# Tuning a minibinder against a Peribacillus DUF2521 protein

The starting design was a 77-residue helical minibinder with no settled way of sitting on its target: the prediction could not place it confidently anywhere on the surface. That target was a DUF2521 family protein from Peribacillus, and the sequence used may cover just one domain.

Target sequence: MGGTIVNVIMDLQERQREKQIKYERRILRELSLEQVKKRFVQYFDKGYIDVVEEGCLDIAIEAFLLGAHYSKFGYYGESEEEVRARCFQEEKYLVDTLFHFIRYWGKIGSNENFEEGLYYRCEGYVEAWWKDGFKTGEKRHKMKLH

Starting binder: MSEELRKAAEEFEEALREHPDDPELLAKKYKVVYVAAKAYAAETGDESYVEAVKEAGRELARKFYGIPGGWRLLKEQ

All the structures and rankings here were computed, and none reflects a measured affinity. Each candidate was made from the running best and compared with it. Mutations always refer to the binder, and target residues are identified as such.

## Candidate 1: L60V

Shortening this helix 3 leucine to valine left the ranking about level. V60 was modelled against target W105, a reasonable partner for a small hydrophobic group, whereas the leucine had no reliable placement to compare. The contact brought no clear advantage, and the starting design stayed the running best.

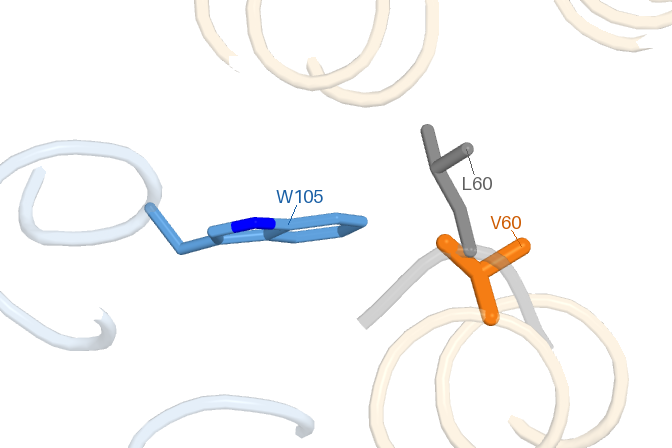
L60V near target W105, with the old side chain gray, the new one orange and target residues blue, as in all the close-ups. Only one of the repeated predictions is pictured each time, with dashes for its possible hydrogen bonds; the text goes by what most predictions agree on, which may be fewer bonds.

## Candidate 2: K31R

With arginine replacing lysine in helix 2, the candidate ranked lower. The mutation kept the positive charge while spreading it over a broader group. Neither version docked convincingly, so there were no dependable contacts to explain the drop.

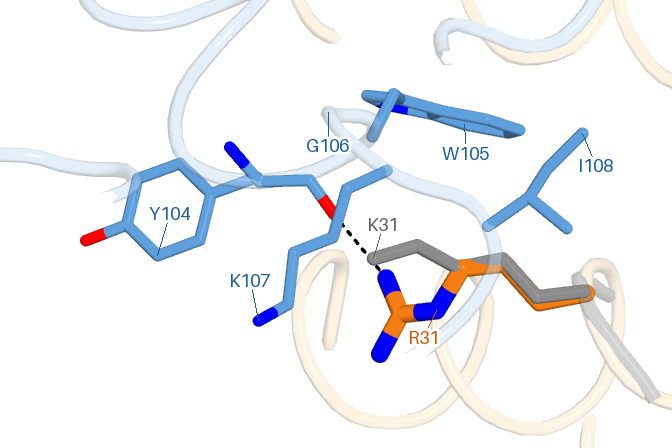
K31R with target Y104, W105, K107 and I108.

## Candidate 3: Y65W, I67V, L74F

These mutations together ranked lower. They enlarged an aromatic ring in helix 3, trimmed a side chain in the following loop and added a ring to helix 4. The binder's placement remained uncertain, and no single change could be blamed.

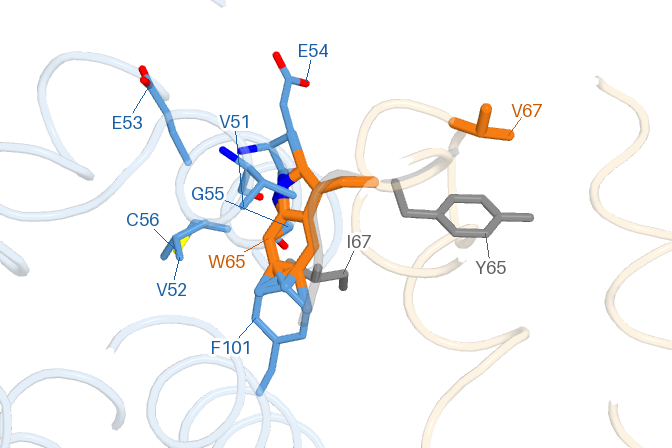
Y65W and I67V near target V51, E54, G55 and F101, with the old binder laid onto the new pose.

## Candidate 4: Y30N, Y34V

Replacing both of these helix 2 tyrosines lowered the ranking. Asparagine is small and polar, and valine small and hydrophobic, so the helix gave up considerable aromatic surface. Without a trustworthy pose, it was unclear whether that was the cause.

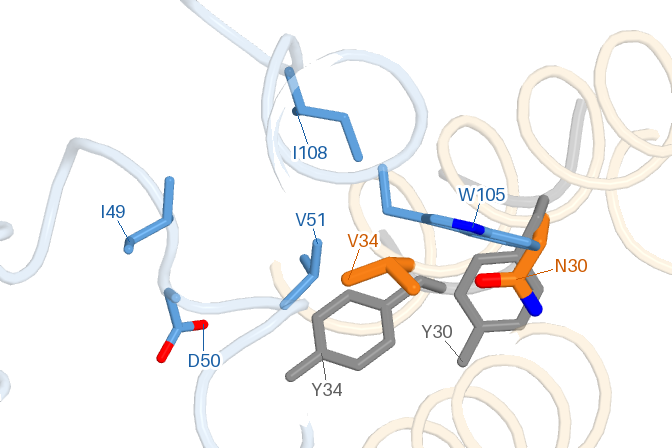
Y30N and Y34V with target I49, V51, W105 and I108.

## Candidate 5: Y30L

Changing only Y30, this time to leucine, also ranked lower. Leucine kept the position hydrophobic but lacked tyrosine's flat ring and hydroxyl. This hinted that hydrophobicity alone was insufficient, although the complex was still too uncertain to read.

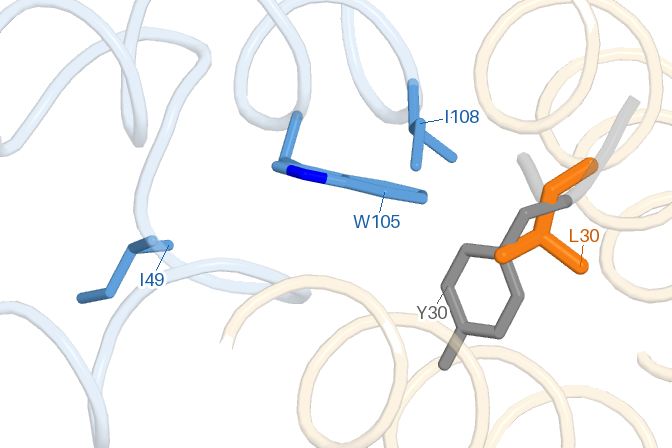
Y30L with target I49, W105 and I108.

## Candidate 6: K31V, Y34F, L74R

This combination came in lower than the starting design. It removed a charge and a hydroxyl from helix 2 and put a positive charge on helix 4. Again no clear binding mode emerged to explain the result, and the starting sequence remained the running best.

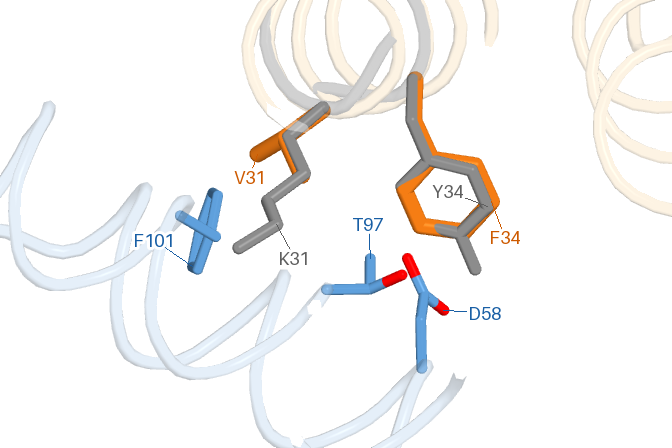
K31V and Y34F near target D58, T97 and F101, with the old binder laid onto the new pose.

## Candidate 7: G69K, G70Y

Swapping these adjacent glycines for lysine and tyrosine ranked far higher, and the binder now had a confident pose. K69, in the loop before helix 4, formed a salt bridge with target E62. Y70, at the start of that helix, packed against target I61, E62 and L65. Both used their backbones to hydrogen-bond to target D58.

The chemistry suited this patch. An aspartate can accept hydrogen bonds from the exposed amides at the beginning of a helix, and a tyrosine can cover hydrophobic surface that glycine leaves bare. Losing the glycines may also have stiffened the segment. The mutations were not tested separately, so they shared the credit, and both were carried forward.

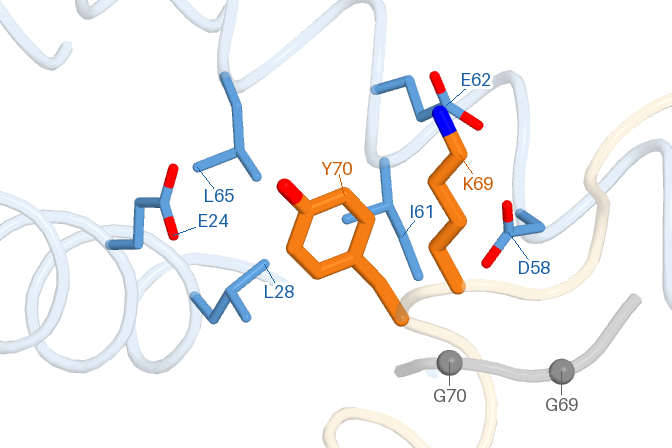
G69K and G70Y with target D58, I61, E62 and L65, with the old binder laid onto the new pose.

## Candidate 8: A27Y, K54R, L60F

The ranking fell far lower with this set, and the confident pose disappeared. In the running best, A27 on helix 2 lay against target Y104 and W105. On helix 3, L60 also touched target W105, while K54 made a salt bridge with target D50.

Adding two rings beside the same tryptophan could well have overcrowded it. The arginine, despite keeping the charge, could also have contributed.

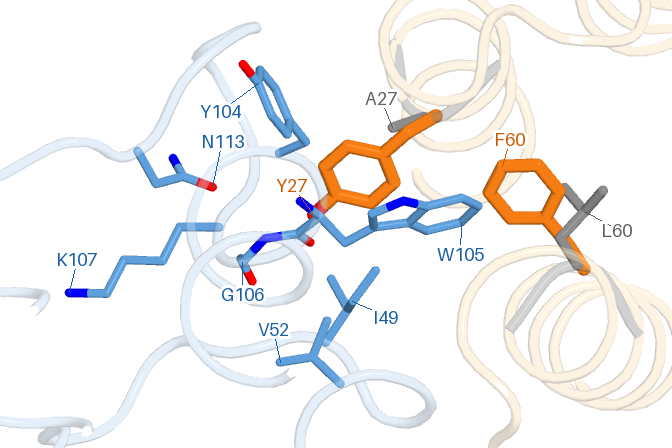
A27Y and L60F near target Y104 and W105, with the variant laid onto the earlier design's pose.

## Candidate 9: A61I, F64L, I67L

This trio ranked higher and became the running best. On helix 3, A61 had touched only target F101, but isoleucine also reached target V51 and W105. F64 had made no consistent contact, whereas L64 packed on target W105. In the loop, L67 kept the isoleucine's contacts with target G55, I59 and F101, though not with D58.

Elsewhere, binder Y34 gained target I108 and binder R58 paired with target D50, while a few other contacts dropped away. Better filling of the hydrophobic patch by medium-sized aliphatic side chains was a plausible explanation, though no mutation was isolated.

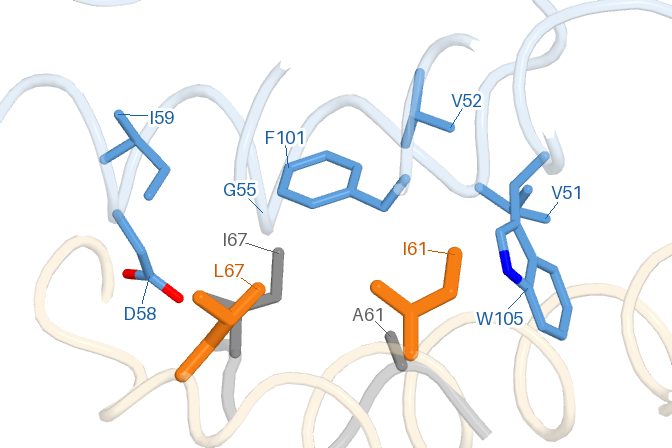
A61I and I67L with target V51, G55, I59, F101 and W105.

## Candidate 10: K31D

Reversing the charge at position 31 moved the design higher. The lysine had hydrogen-bonded to the backbone of target Y104 and K107. Aspartate kept the packing on target I108 but bonded to the backbone of target G109 instead. Along helix 2, Y30 gained target I108 and Y34 gained target G109, although V35 lost its contact with target I108.

Lysine donates hydrogen bonds to carbonyls, while aspartate accepts them from amides. The shorter acceptor may have let helix 2 settle more comfortably against this target loop. D31 was carried forward.

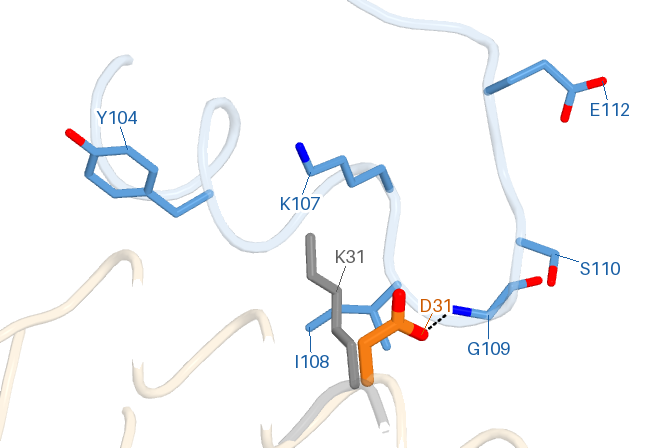
K31D with target Y104, K107, I108 and G109.

## Candidate 11: E24L, Y30V

These helix 2 mutations ranked lower. Leucine at binder position 24 touched target Y104, just as the glutamate had. Y30 had spanned target W105 and I108, but valine reached only I108. Binder D31 also lost its packing and its hydrogen bond to target G109, even as Y34 picked up a bond to that backbone.

The smaller residue at 30 may have unsettled this edge of the interface, but an effect of E24L could not be excluded.

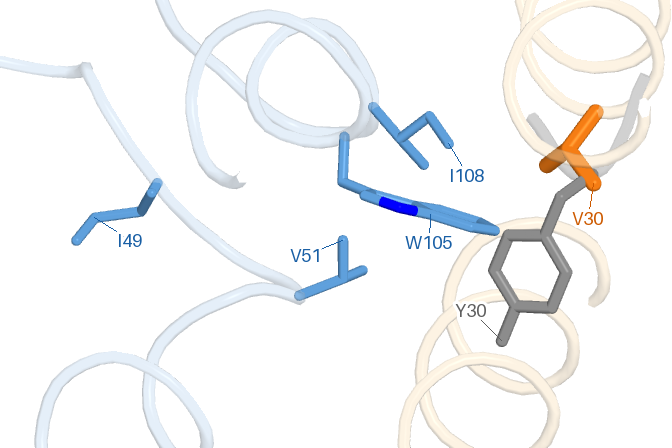
Y30V with target I49, V51, W105 and I108.

## Candidate 12: R58K

Lysine in place of this helix 3 arginine ranked far lower. Both residues packed on target V51 and formed a salt bridge with target E54, so the local contacts did not explain the size of the fall.

The visible losses lay further along the binder: P68 and K69 let go of target D58, and W71 of target L33. Arginine's broad guanidinium group may have maintained a geometry that supported the loop. Matching the charge was not enough.

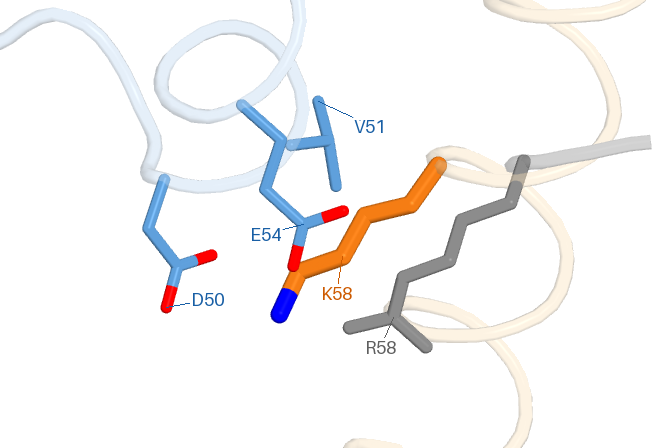
R58K with target D50, V51 and E54.

## Candidate 13: I61W, P68I, L74M

This candidate ranked far lower and could no longer be placed with confidence. Its mutations struck separate parts of the interface. I61 had sat among target V51, F101 and W105, loop residue P68 against target D58, and L74 among target L31, L33, V36 and I61.

Tryptophan was probably too bulky for a space that suited isoleucine. However, the altered loop and the more flexible methionine were also possible causes.

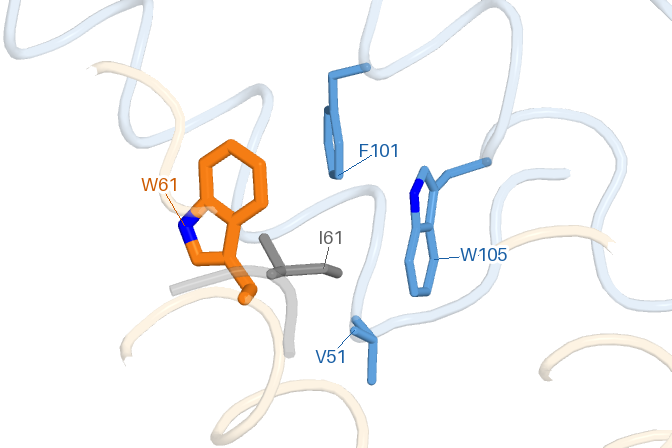
I61W with target V51, F101 and W105, with the variant laid onto the earlier design's pose.

## Candidate 14: D31S, K69H

The pair ranked lower than the running best. Serine only grazed target I108 and G109, giving up the aspartate's hydrogen bond, and binder Y34 lost target G109 too. H69 kept the bond to target D58, which came from the backbone and did not require lysine.

New contacts elsewhere, including a hydrogen bond from binder Y65 to target H100, did not compensate. The weakened contact at 31 was the more visible suspect, though histidine may have played a part.

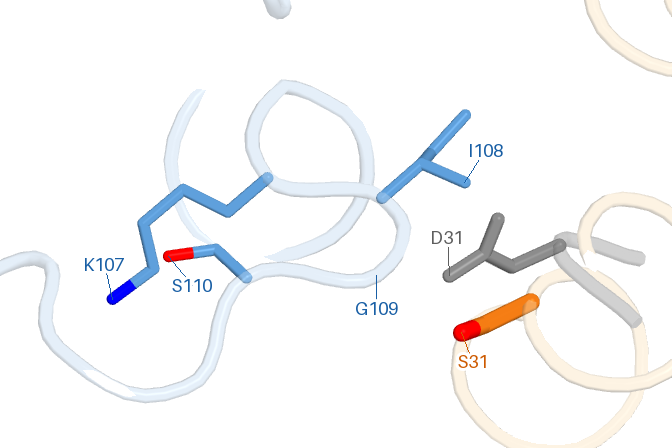
D31S with target K107, I108, G109 and S110.

## Candidate 15: D31I, W71I

Putting isoleucine at both positions gave a lower ranking. I31 packed on target W105 and I108, but its side chain could not hydrogen-bond to target G109. In helix 4, I71 kept the backbone bond to target D58 and the packing on target L33 and L57. It gained target I61 while losing the tryptophan's packing on target E54 and D58.

Either loss could have mattered. As with serine, the result was consistent with position 31 benefiting from a hydrogen bond to the target loop.

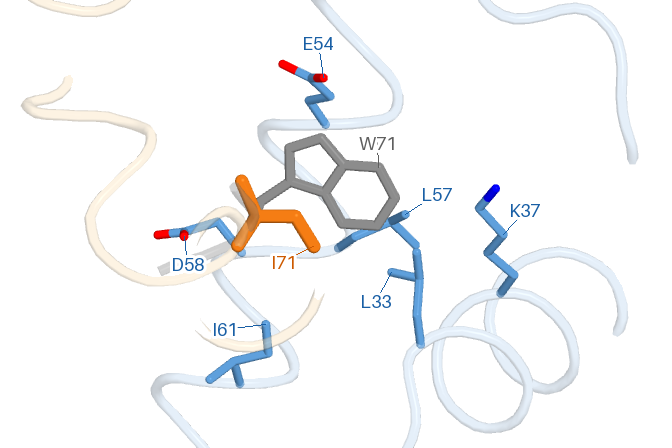
W71I with target L33, E54, L57, D58 and I61.

## Candidate 16: Y30M

Methionine at position 30 ranked lower. It reached target W105 and I108, as tyrosine had, but contacts shifted elsewhere. Binder L26 gained target W105 while binder Y65 lost it, and P68 and W71 lost target D58 and L33, respectively.

Every candidate that replaced Y30 had now ranked lower, suggesting that its rigid ring or its hydroxyl supplied something the alternatives lacked.

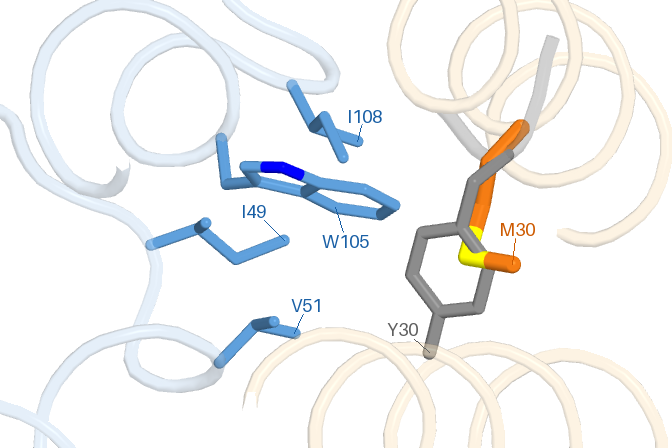
Y30M with target I49, V51, W105 and I108.

## Candidate 17: P68G

Changing this loop proline to glycine ranked higher. Proline had only packed against target D58, and it has no backbone NH to donate. Glycine hydrogen-bonded to that aspartate, joining the backbones of K69, Y70 and W71.

The new bond, perhaps helped by glycine's flexibility, seemed to outweigh the loss of binder W71's packing on target L33 and L57. The mutation was kept.

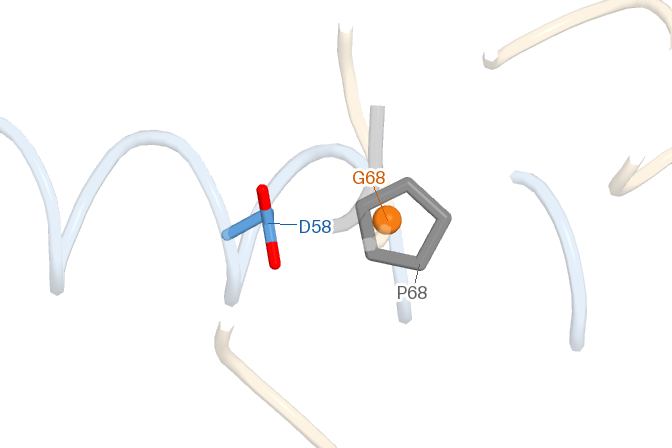
P68G with target D58.

## The resulting design

Candidate 17 was the overall best, ranking far higher than the start and forming a confident predicted interface. It carried K31D, A61I, F64L, I67L, P68G, G69K and G70Y.

Final binder: MSEELRKAAEEFEEALREHPDDPELLAKKYDVVYVAAKAYAAETGDESYVEAVKEAGRELIRKLYGLGKYWRLLKEQ

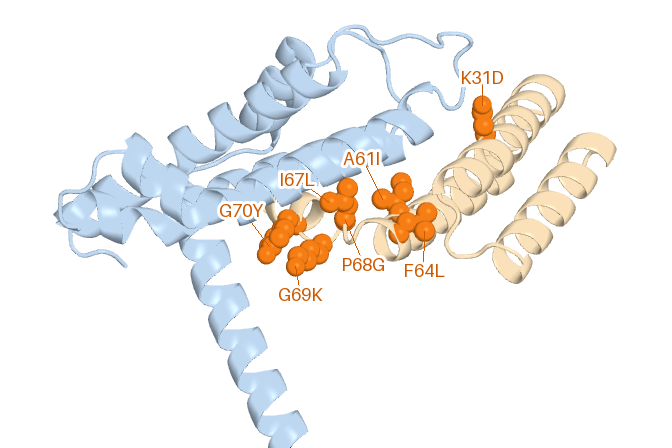
The whole final complex, with the target pale blue, the binder pale orange and side chains that differ from the start as orange spheres.

## What this target wants from a binder

The predictions favored surrounding target D58 with backbone hydrogen bonds from binder positions 68 to 71, with glycine at 68. The largest gain came with K69 and Y70 together, the tyrosine ultimately covering target I61, E62 and L65 and hydrogen-bonding to target E24. Nearby, binder L74 filled the patch around target L28, L31, L33 and V36.

Around target F101, Y104 and W105, the favored designs had a small A27, aliphatic L60, I61 and L67, and aromatic Y30 and Y65. L64 arrived with an improvement but made no steady contact in the final model. At the target's I108–G109 loop, aspartate was preferred at binder position 31, with Y34 packing alongside. Binder K54 and R58 complemented target D50 and E54.

The clearest substitutions to avoid, by these predictions, were lysine at 58 and replacements for Y30. Bulky rings at 27, 60 and 61 also looked risky, although they were only tried alongside other mutations.